The target is Phage-related protein, from the Terrabacteria group.

Target sequence (possibly a single domain): MRWTVLLSDEVRTWYVGLSPSGKAATDRIIERLATYGYMLRMPHSKPLGDGLHELRFVAEDVSRRITYVLDREHQAVTLTTFRKQRLNERAEILRARRAQSAHEKARAADKHEAMKKGRKKP

Starting minibinder: SALASTAPMSERERRRLLRLLRRALPPLPPPLPEPDEDEDEDDYFDPEDRFPQIEAAEFLIERGDARGARRFIRRARRRVRHYLARQRRARRQQ

Here is the predicted structure of the unmutated complex.
């Protein structure tokens, strides 16, 4: 079954600023994620632990990463994006974990609010 | 414009570029455990990025962008050569 890929504000803002070839490269990796979901593996995706993953590709001649999480509704939620450099990966992964935590907190708050009002939200 | 800069790529040129690509990005030994923090970023290559680099170059070739493909392959070859030189130096020091 095909997966829905949701772009965070950060990833969307970065994407809009890409050249046409950069957009094309990004479209291809997003399409792979939409097609394979949790089956997507190296070299295109690397698990980072605790449900965090990263897409790995080249856009605009630089090595690029997009971090994401998978959920139960066949949704992949992107979080952050960065250019892979020699010494930045640790800091960028920590930043992605903070974005993951914020996403999980927001989802929990939406579920709580929906139950309070008798609505159900995924 | 992009269309004015791109001429149809011959099958011979496509094959030559693919051969150059395979030579530039061969299978690589695993990374050094503790890289030098003073190493130049422009010379750095992460061997785990080998396949994404190959895909990017193949895409340029499929589009017929011969100049872009050559530039990309040349840069990748330079970085891989630096990577391999570092591996040889590290092995001699063990």
């Amino acid at each position: 079954m095909r997966w829905t890929v949701l772009l965070s504000d950060e990833v969307r803002t970065w994407y809009v600023g890409l050249s046409p070839s950069g957009k094309a490269a990004t479209d291809r990796i997003i399409e792979r994620l939409a097609t394979y979901g949790y089956m997507l593996r190296m070299p295109h995706s690397k698990p980072l632990g605790d449900g965090l993953h990263e897409l790995r590709f080249v856009a605009e001649d630089v090595s690029r990463r997009i971090t994401y999480v998978l959920d139960r509704e066949h949704q992949a939620v992107t979080l952050t994006t960065f250019r892979k450099q020699r010494l930045n990966e640790r800091a960028e992964i920590l930043r992605a974990r903070r974005a993951q935590s914020a996403h999980e907190k927001a989802r929990a708050a939406d579920k709580h609010e929906a139950m309070k009002k008798g609505r159900k939200k995924p | 414009s992009a269309l004015a800069s791109t001429a149809p790529m011959s099958e011979r040129e496509r094959r030559r570029l693919l051969r150059l690509l395979r030579r530039a990005l061969p299978p690589l030994p695993p990374p050094l455990p503790e890289p030098d923090e003073d190493e130049d970023e422009d010379d750095y290559f992460d061997p785990e990025d080998r396949f994404p680099q190959i895909e990017a170059a193949e895409f340029l070739i499929e589009r017929g962008d011969a100049r872009g493909a050559r530039r990309f392959i040349r840069r990748a070859r330079r970085r891989v050569r630096h990577y391999l030189a570092r591996q040889r130096r590290a092995r001699r020091q063990q």

Every structure and binding change here comes from a model's assessment of each variant's interface, not from measurement.

Problem: Asp46, in a binder loop, grazes the target's Arg56, Arg65 and Lys84. What does D46N do?

Solution: Predicted binding is greatly reduced, and the starting design remains the parent sequence. The variant cannot be placed reliably, so its contacts are unknown. All three target neighbors are positive, which suggests that the negative charge matters even without close contact.

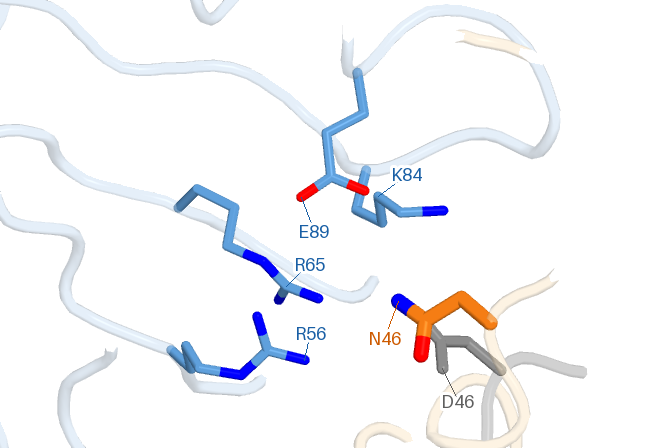
D46N laid onto the parent's pose, with the old side chain gray, the new one orange, and the target's Arg56, Arg65, Lys84 and Glu89 blue. In every panel, a dashed line is a polar contact in that particular model; a bond that most other predictions lack is treated as absent in the text.

Problem: Pro52, in the binder's second helix, rests against the target's Phe57. How does P52L fare?

Solution: The modelled interaction gets stronger, and P52L enters the parent sequence. Leu52 keeps the contact with target Phe57 and also reaches Pro43, His44 and Arg56. The longer hydrophobic side chain probably fills space that proline leaves empty.

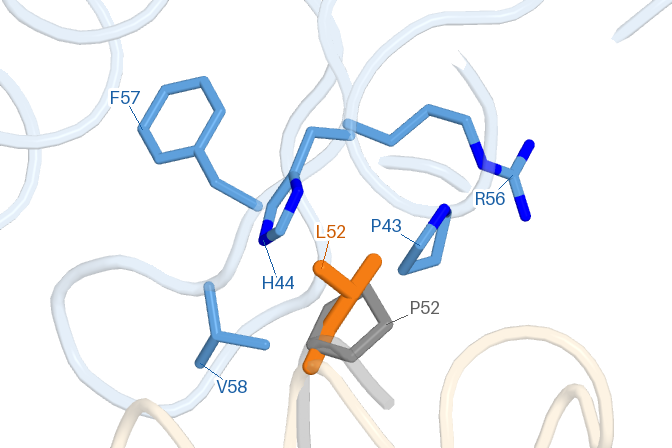
P52L with the target's Pro43, His44, Arg56 and Phe57.

Problem: In the same helix, binder Glu55 forms a salt bridge with target Arg32 and a hydrogen bond to His44. What follows from E55W?

Solution: Predicted binding is essentially unchanged, so Glu55 stays. Trp55 lies against the target's Arg28, Ile29, Arg32 and His44, with a backbone hydrogen bond to Arg28. This packing may only offset the lost polar links, which include binder Tyr44 to target Lys84 and binder Asp46 to target Arg65.

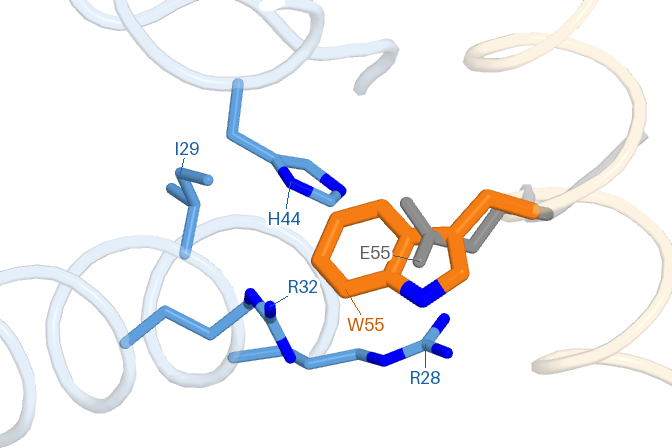
E55W with the target's Arg28, Ile29, Arg32 and His44.

Problem: Phe72, in the binder's third helix, leans on the target's Val58 and Asp61. What happens when F72V shrinks it?

Solution: The calculation has no clear preference, and the parent sequence stands. Val72 only brushes target Asp61, and the same links from binder Tyr44 and Asp46 disappear, while binder Glu55 gains a salt bridge with target Arg28. The aromatic ring appears dispensable.

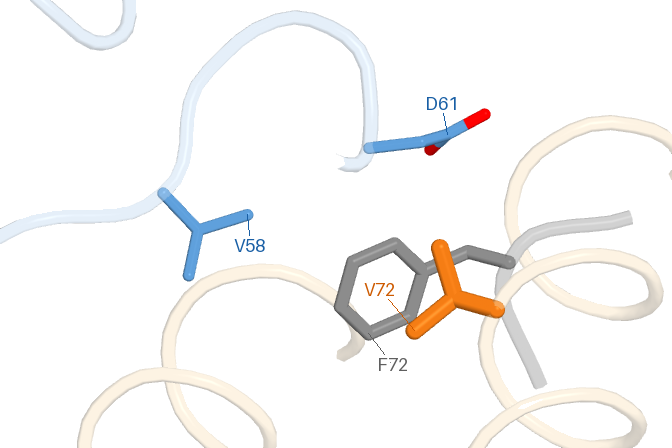
F72V beside the target's Val58 and Asp61.

Problem: Binder Glu37, in the loop, has only a glancing contact with target Arg86. Does reversing its charge with E37R matter?

Solution: The variant performs about the same in silico and is set aside. Arg37 makes a backbone hydrogen bond to target Arg86, while the links from binder Tyr44 and Asp46 again drop out. A backbone bond needs no particular side chain, which may explain the tolerance.

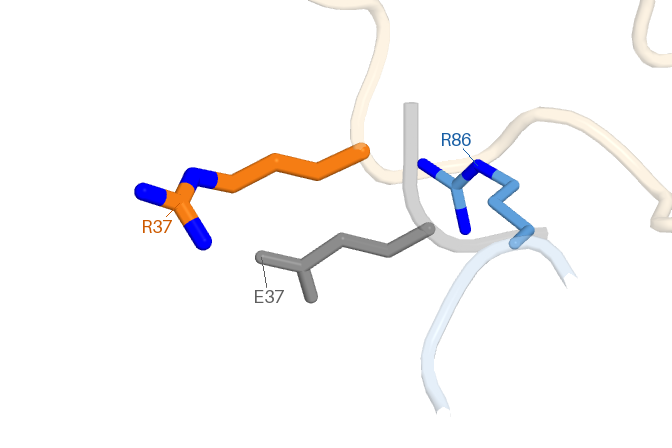
E37R near the target's Arg86.

Problem: Arg79, in the binder's third helix, hydrogen-bonds to the backbone of target Asp61 but sits near Arg83, another positive charge. What is the effect of R79N?

Solution: This step is predicted to weaken binding, so Arg79 is retained. Asn79 makes no lasting target contact, and binder Asp46 loses its salt bridge with target Arg65. Arginine's reach may be worth more than relief from the repulsion.

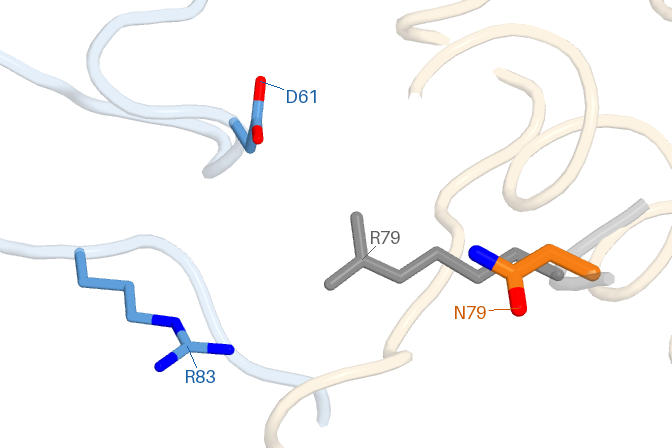
R79N with the target's Asp61 and Arg83.

Problem: Binder Asp36, in the loop, makes a backbone hydrogen bond to target Arg86. What comes of neutralizing it with D36Q?

Solution: The modelled interaction holds about steady, and the edit is not carried forward. Gln36 keeps the bond, probably because the side chain plays no part in it. Binder Glu41 loses its hydrogen bond to the backbone of target Arg86 at no evident cost.

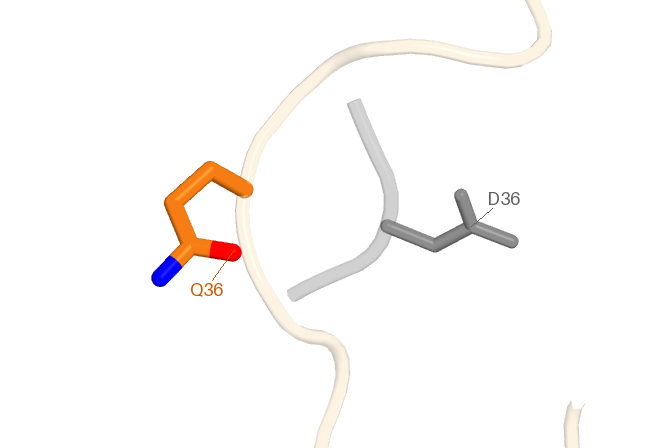
D36Q with the old binder laid onto the new pose and no target residue close enough to draw.

Problem: Binder Leu52 nestles among the target's Pro43, His44, Arg56 and Phe57. How does L52D, placing an acid beside that arginine, compare?

Solution: It is strongly disfavored by the calculation, and Leu52 stays. Asp52 touches only target Arg56 and Phe57 and forms no salt bridge. Binder Asp49 gains one with target Lys84 but loses its bond to Ser63, and binder Tyr44 and Asp46 lose their links too. The likely cost is burying an unpaired charge in a site suited to hydrocarbon.

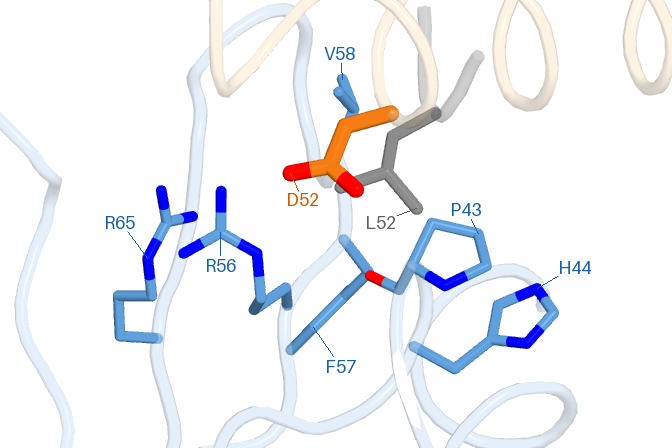
L52D among the target's Pro43, His44, Arg56 and Phe57.

Problem: Gln53, in the binder's second helix, skims the target's Val58 and Ser63. What does the much bulkier Q53W bring?

Solution: Predicted binding is improved, and Q53W joins P52L in the parent sequence. Trp53 covers the target's Val58, Asp61 and Val62 and hydrogen-bonds to Ser63. Its broad ring plausibly shields the valines from water while still allowing a polar contact.

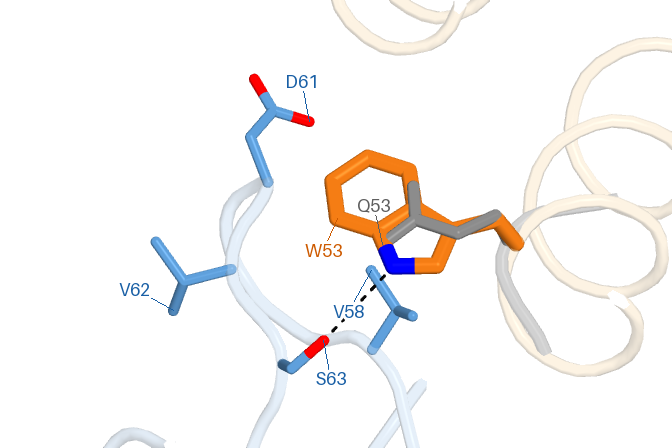
Q53W with the target's Val58, Asp61, Val62 and Ser63.

Problem: Binder Pro35, in the loop, scarcely meets target Arg86. What does an aromatic ring do here, in P35F?

Solution: There is little predicted difference, so Pro35 remains. Phe35 finds no stable partner, and binder Glu37 loses its backbone bond to target Arg86. A large ring presumably needs a surface within reach to be useful.

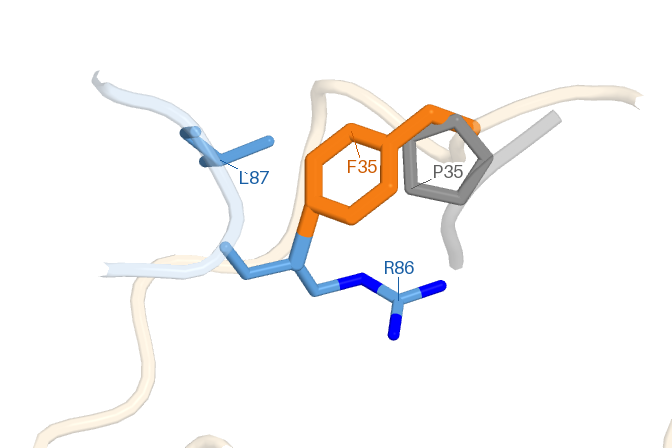
P35F near the target's Arg86 and Leu87.

Problem: Binder Leu52 now contacts the target's Pro43, Arg56 and Phe57. How does L52F perform?

Solution: It underperforms in silico by a wide margin and is dropped. Phe52 adds target His44, but binder Trp53 loses its bond to target Ser63, binder Ala56 leaves target Val58, and binder Glu37 loses its bond to target Arg86. The ring may be too bulky for neighboring residues to settle into place.

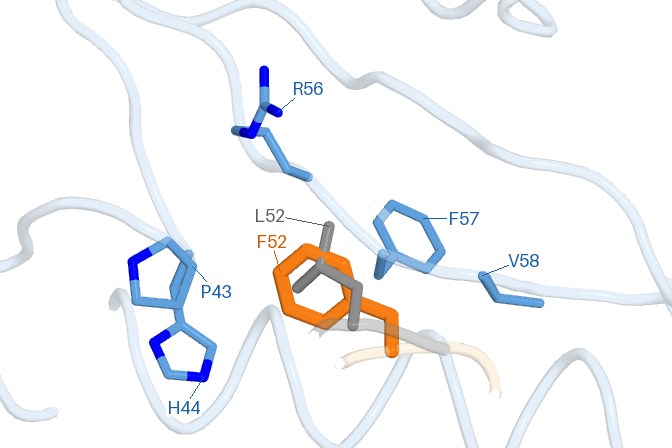
L52F against the target's Pro43, His44, Arg56 and Phe57.

Problem: With Trp53 now beside it, binder Leu52 still rests on target Pro43, Arg56 and Phe57. What if L52P restores the original residue?

Solution: The modelled interaction gets weaker, so leucine is kept. Pro52 reaches only target Phe57, and binder Phe72 loses contact with target Asp61. Tryptophan next door apparently cannot replace leucine's packing.

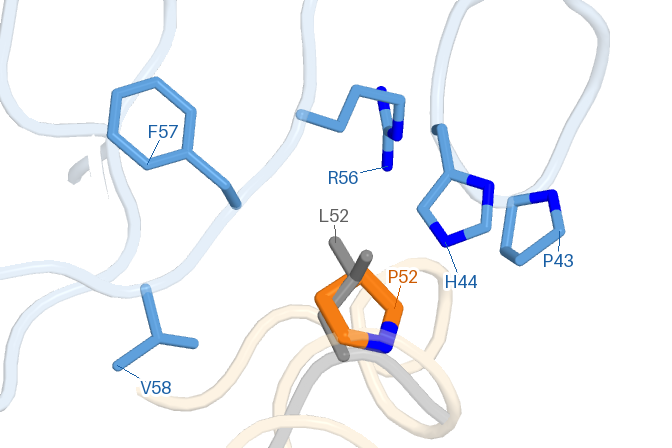
L52P beside the target's Pro43, Arg56 and Phe57.

Problem: Glu48, in the binder's second helix, forms a salt bridge with target Arg56. What results from shortening it with E48D?

Solution: Predicted binding hardly moves, and Glu48 stays. Asp48 only grazes target Arg56, while binder Asp46 gains a salt bridge with target Lys84. One charge pair may compensate for the other.

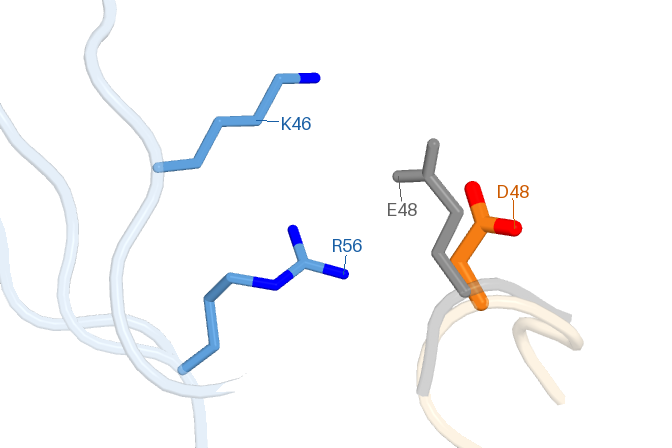
E48D with the target's Lys46 and Arg56.

Problem: L52W puts the largest side chain where binder Leu52 meets target Pro43, Arg56 and Phe57. How does the interface respond?

Solution: This step is predicted to weaken binding sharply and is discarded. Trp52 adds the target's Ile29, His44 and Val58 and hydrogen-bonds to the backbones of Pro43 and Arg56. However, binder Trp53 loses its bond to target Ser63, and binder Glu55 loses its links to target Arg32 and His44. As with phenylalanine, bulk seems to gain local contacts at the neighbors' expense.

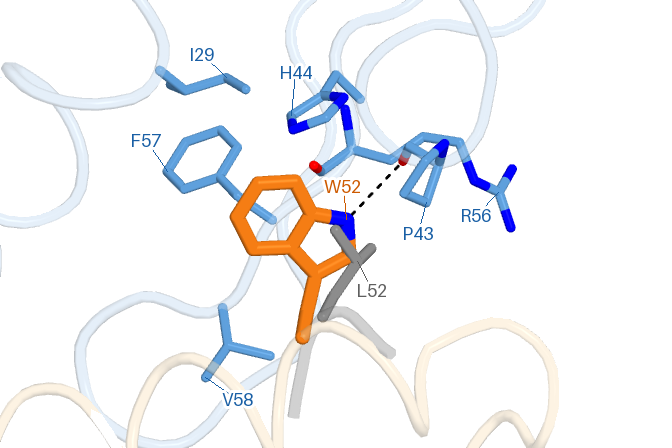
L52W with the target's Ile29, Pro43, His44, Arg56, Phe57 and Val58.

Problem: Binder Trp53 lies across target Val58, Asp61 and Val62 and bonds to Ser63. What does W53P do?

Solution: The modelled interaction gets far weaker, and Trp53 is retained. Pro53 has no steady hold on the target. In the binder loop, Pro35 settles against target Arg86 as Glu37 loses its bond there. Losing the ring's packing is the likely cause, and proline may also distort the helix.

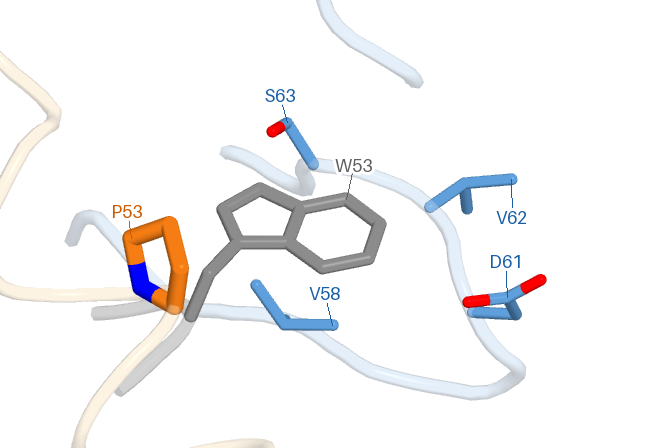
W53P beside the target's Val58, Asp61, Val62 and Ser63.

Problem: Binder Glu39, in the loop, lightly touches target Arg86. How does the shorter acid of E39D compare?

Solution: The two are about level in silico, so the parent sequence stands. Asp39 forms a salt bridge with target Arg86, and binder Asp46 gains one with target Lys84. These added contacts do not explain the flat result.

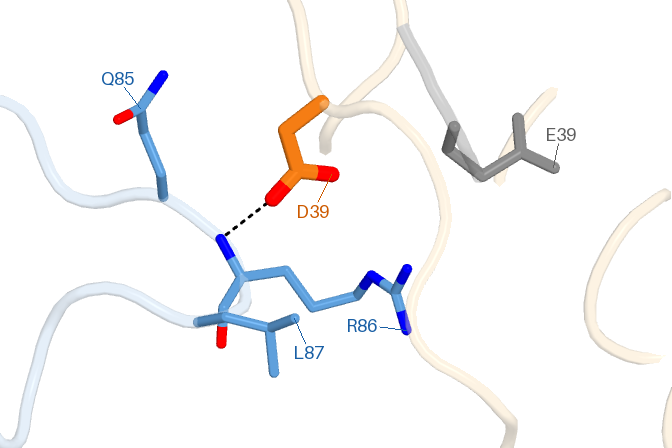
E39D with the old binder laid onto the new pose, near the target's Gln85, Arg86 and Leu87.

Problem: Binder Glu37 now makes a backbone hydrogen bond to target Arg86 and rests on Leu87. What follows from the hydrophobic edit E37I?

Solution: Predicted binding is about unchanged, and Glu37 stays. Ile37 keeps only a faint contact with target Arg86. Together with E37R, this suggests that the position contributes little.

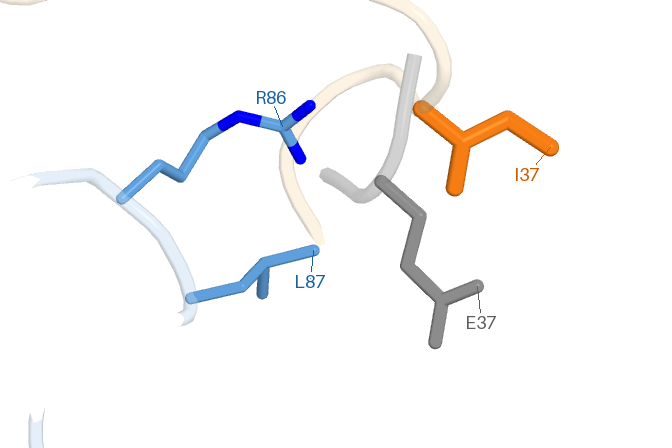
E37I near the target's Arg86 and Leu87.

Problem: Binder Phe72 still leans on target Val58 and Asp61 from the third helix. What does F72L do?

Solution: The edit is favored by the calculation and enters the parent sequence. Leu72 touches only target Asp61, but binder Arg71 now lies against that aspartate and forms a salt bridge with it. Binder Arg79 loses its bond to the Asp61 backbone, and binder Arg75 comes near the like charge of target Arg83. Leucine may let the helix sit better while keeping packing that valine, tried in an earlier parent, could not supply.

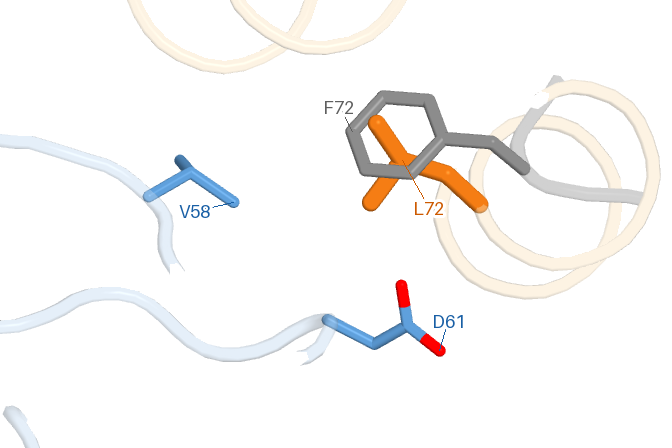
F72L with the target's Val58 and Asp61.

The best design carries P52L+Q53W+F72L and far outperforms the starting minibinder in silico.

Final sequence: SALASTAPMSERERRRLLRLLRRALPPLPPPLPEPDEDEDEDDYFDPEDRFLWIEAAEFLIERGDARGARRLIRRARRRVRHYLARQRRARRQQ

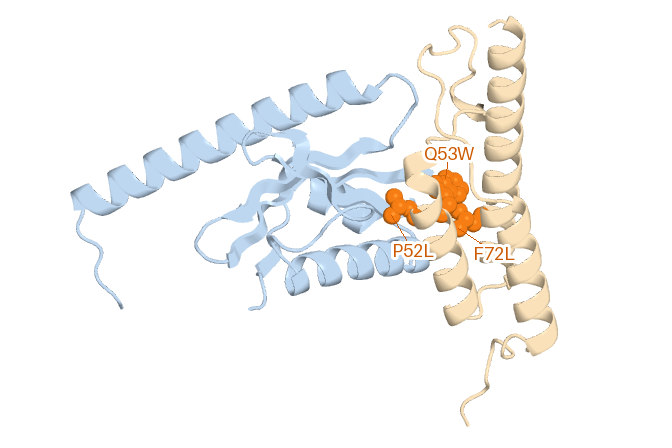
The final complex, with the target pale blue, the binder pale orange and the side chains of P52L+Q53W+F72L as orange spheres.

Against this target, the predictions favor a closely fitted hydrophobic center on the binder's second helix. Position 52 does best with leucine against the target's Pro43, Arg56 and Phe57. Position 53 does best with tryptophan, which spans target Val58, Asp61 and Val62 and bonds to Ser63. On the third helix, the calculation prefers leucine at 72, beside target Asp61, and arginine over asparagine at 79.

Around that center, the favored design sets acids against the target's arginines: binder Asp46, Glu48 and Asp49 face Arg56 and Arg65, and binder Glu55 faces Arg28 and Arg32. The charge at 46 appears especially important, whereas 48 tolerates aspartate, 55 tolerates tryptophan and 49 is untested. The edits at loop positions 35, 36, 37 and 39 make little predicted difference.

The predictions argue against neutralizing binder Asp46, putting proline at 52 or 53, and placing an acid or an aromatic ring at 52. They favor a side chain that fits alongside its neighbors over one that touches more of the target while disrupting their contacts.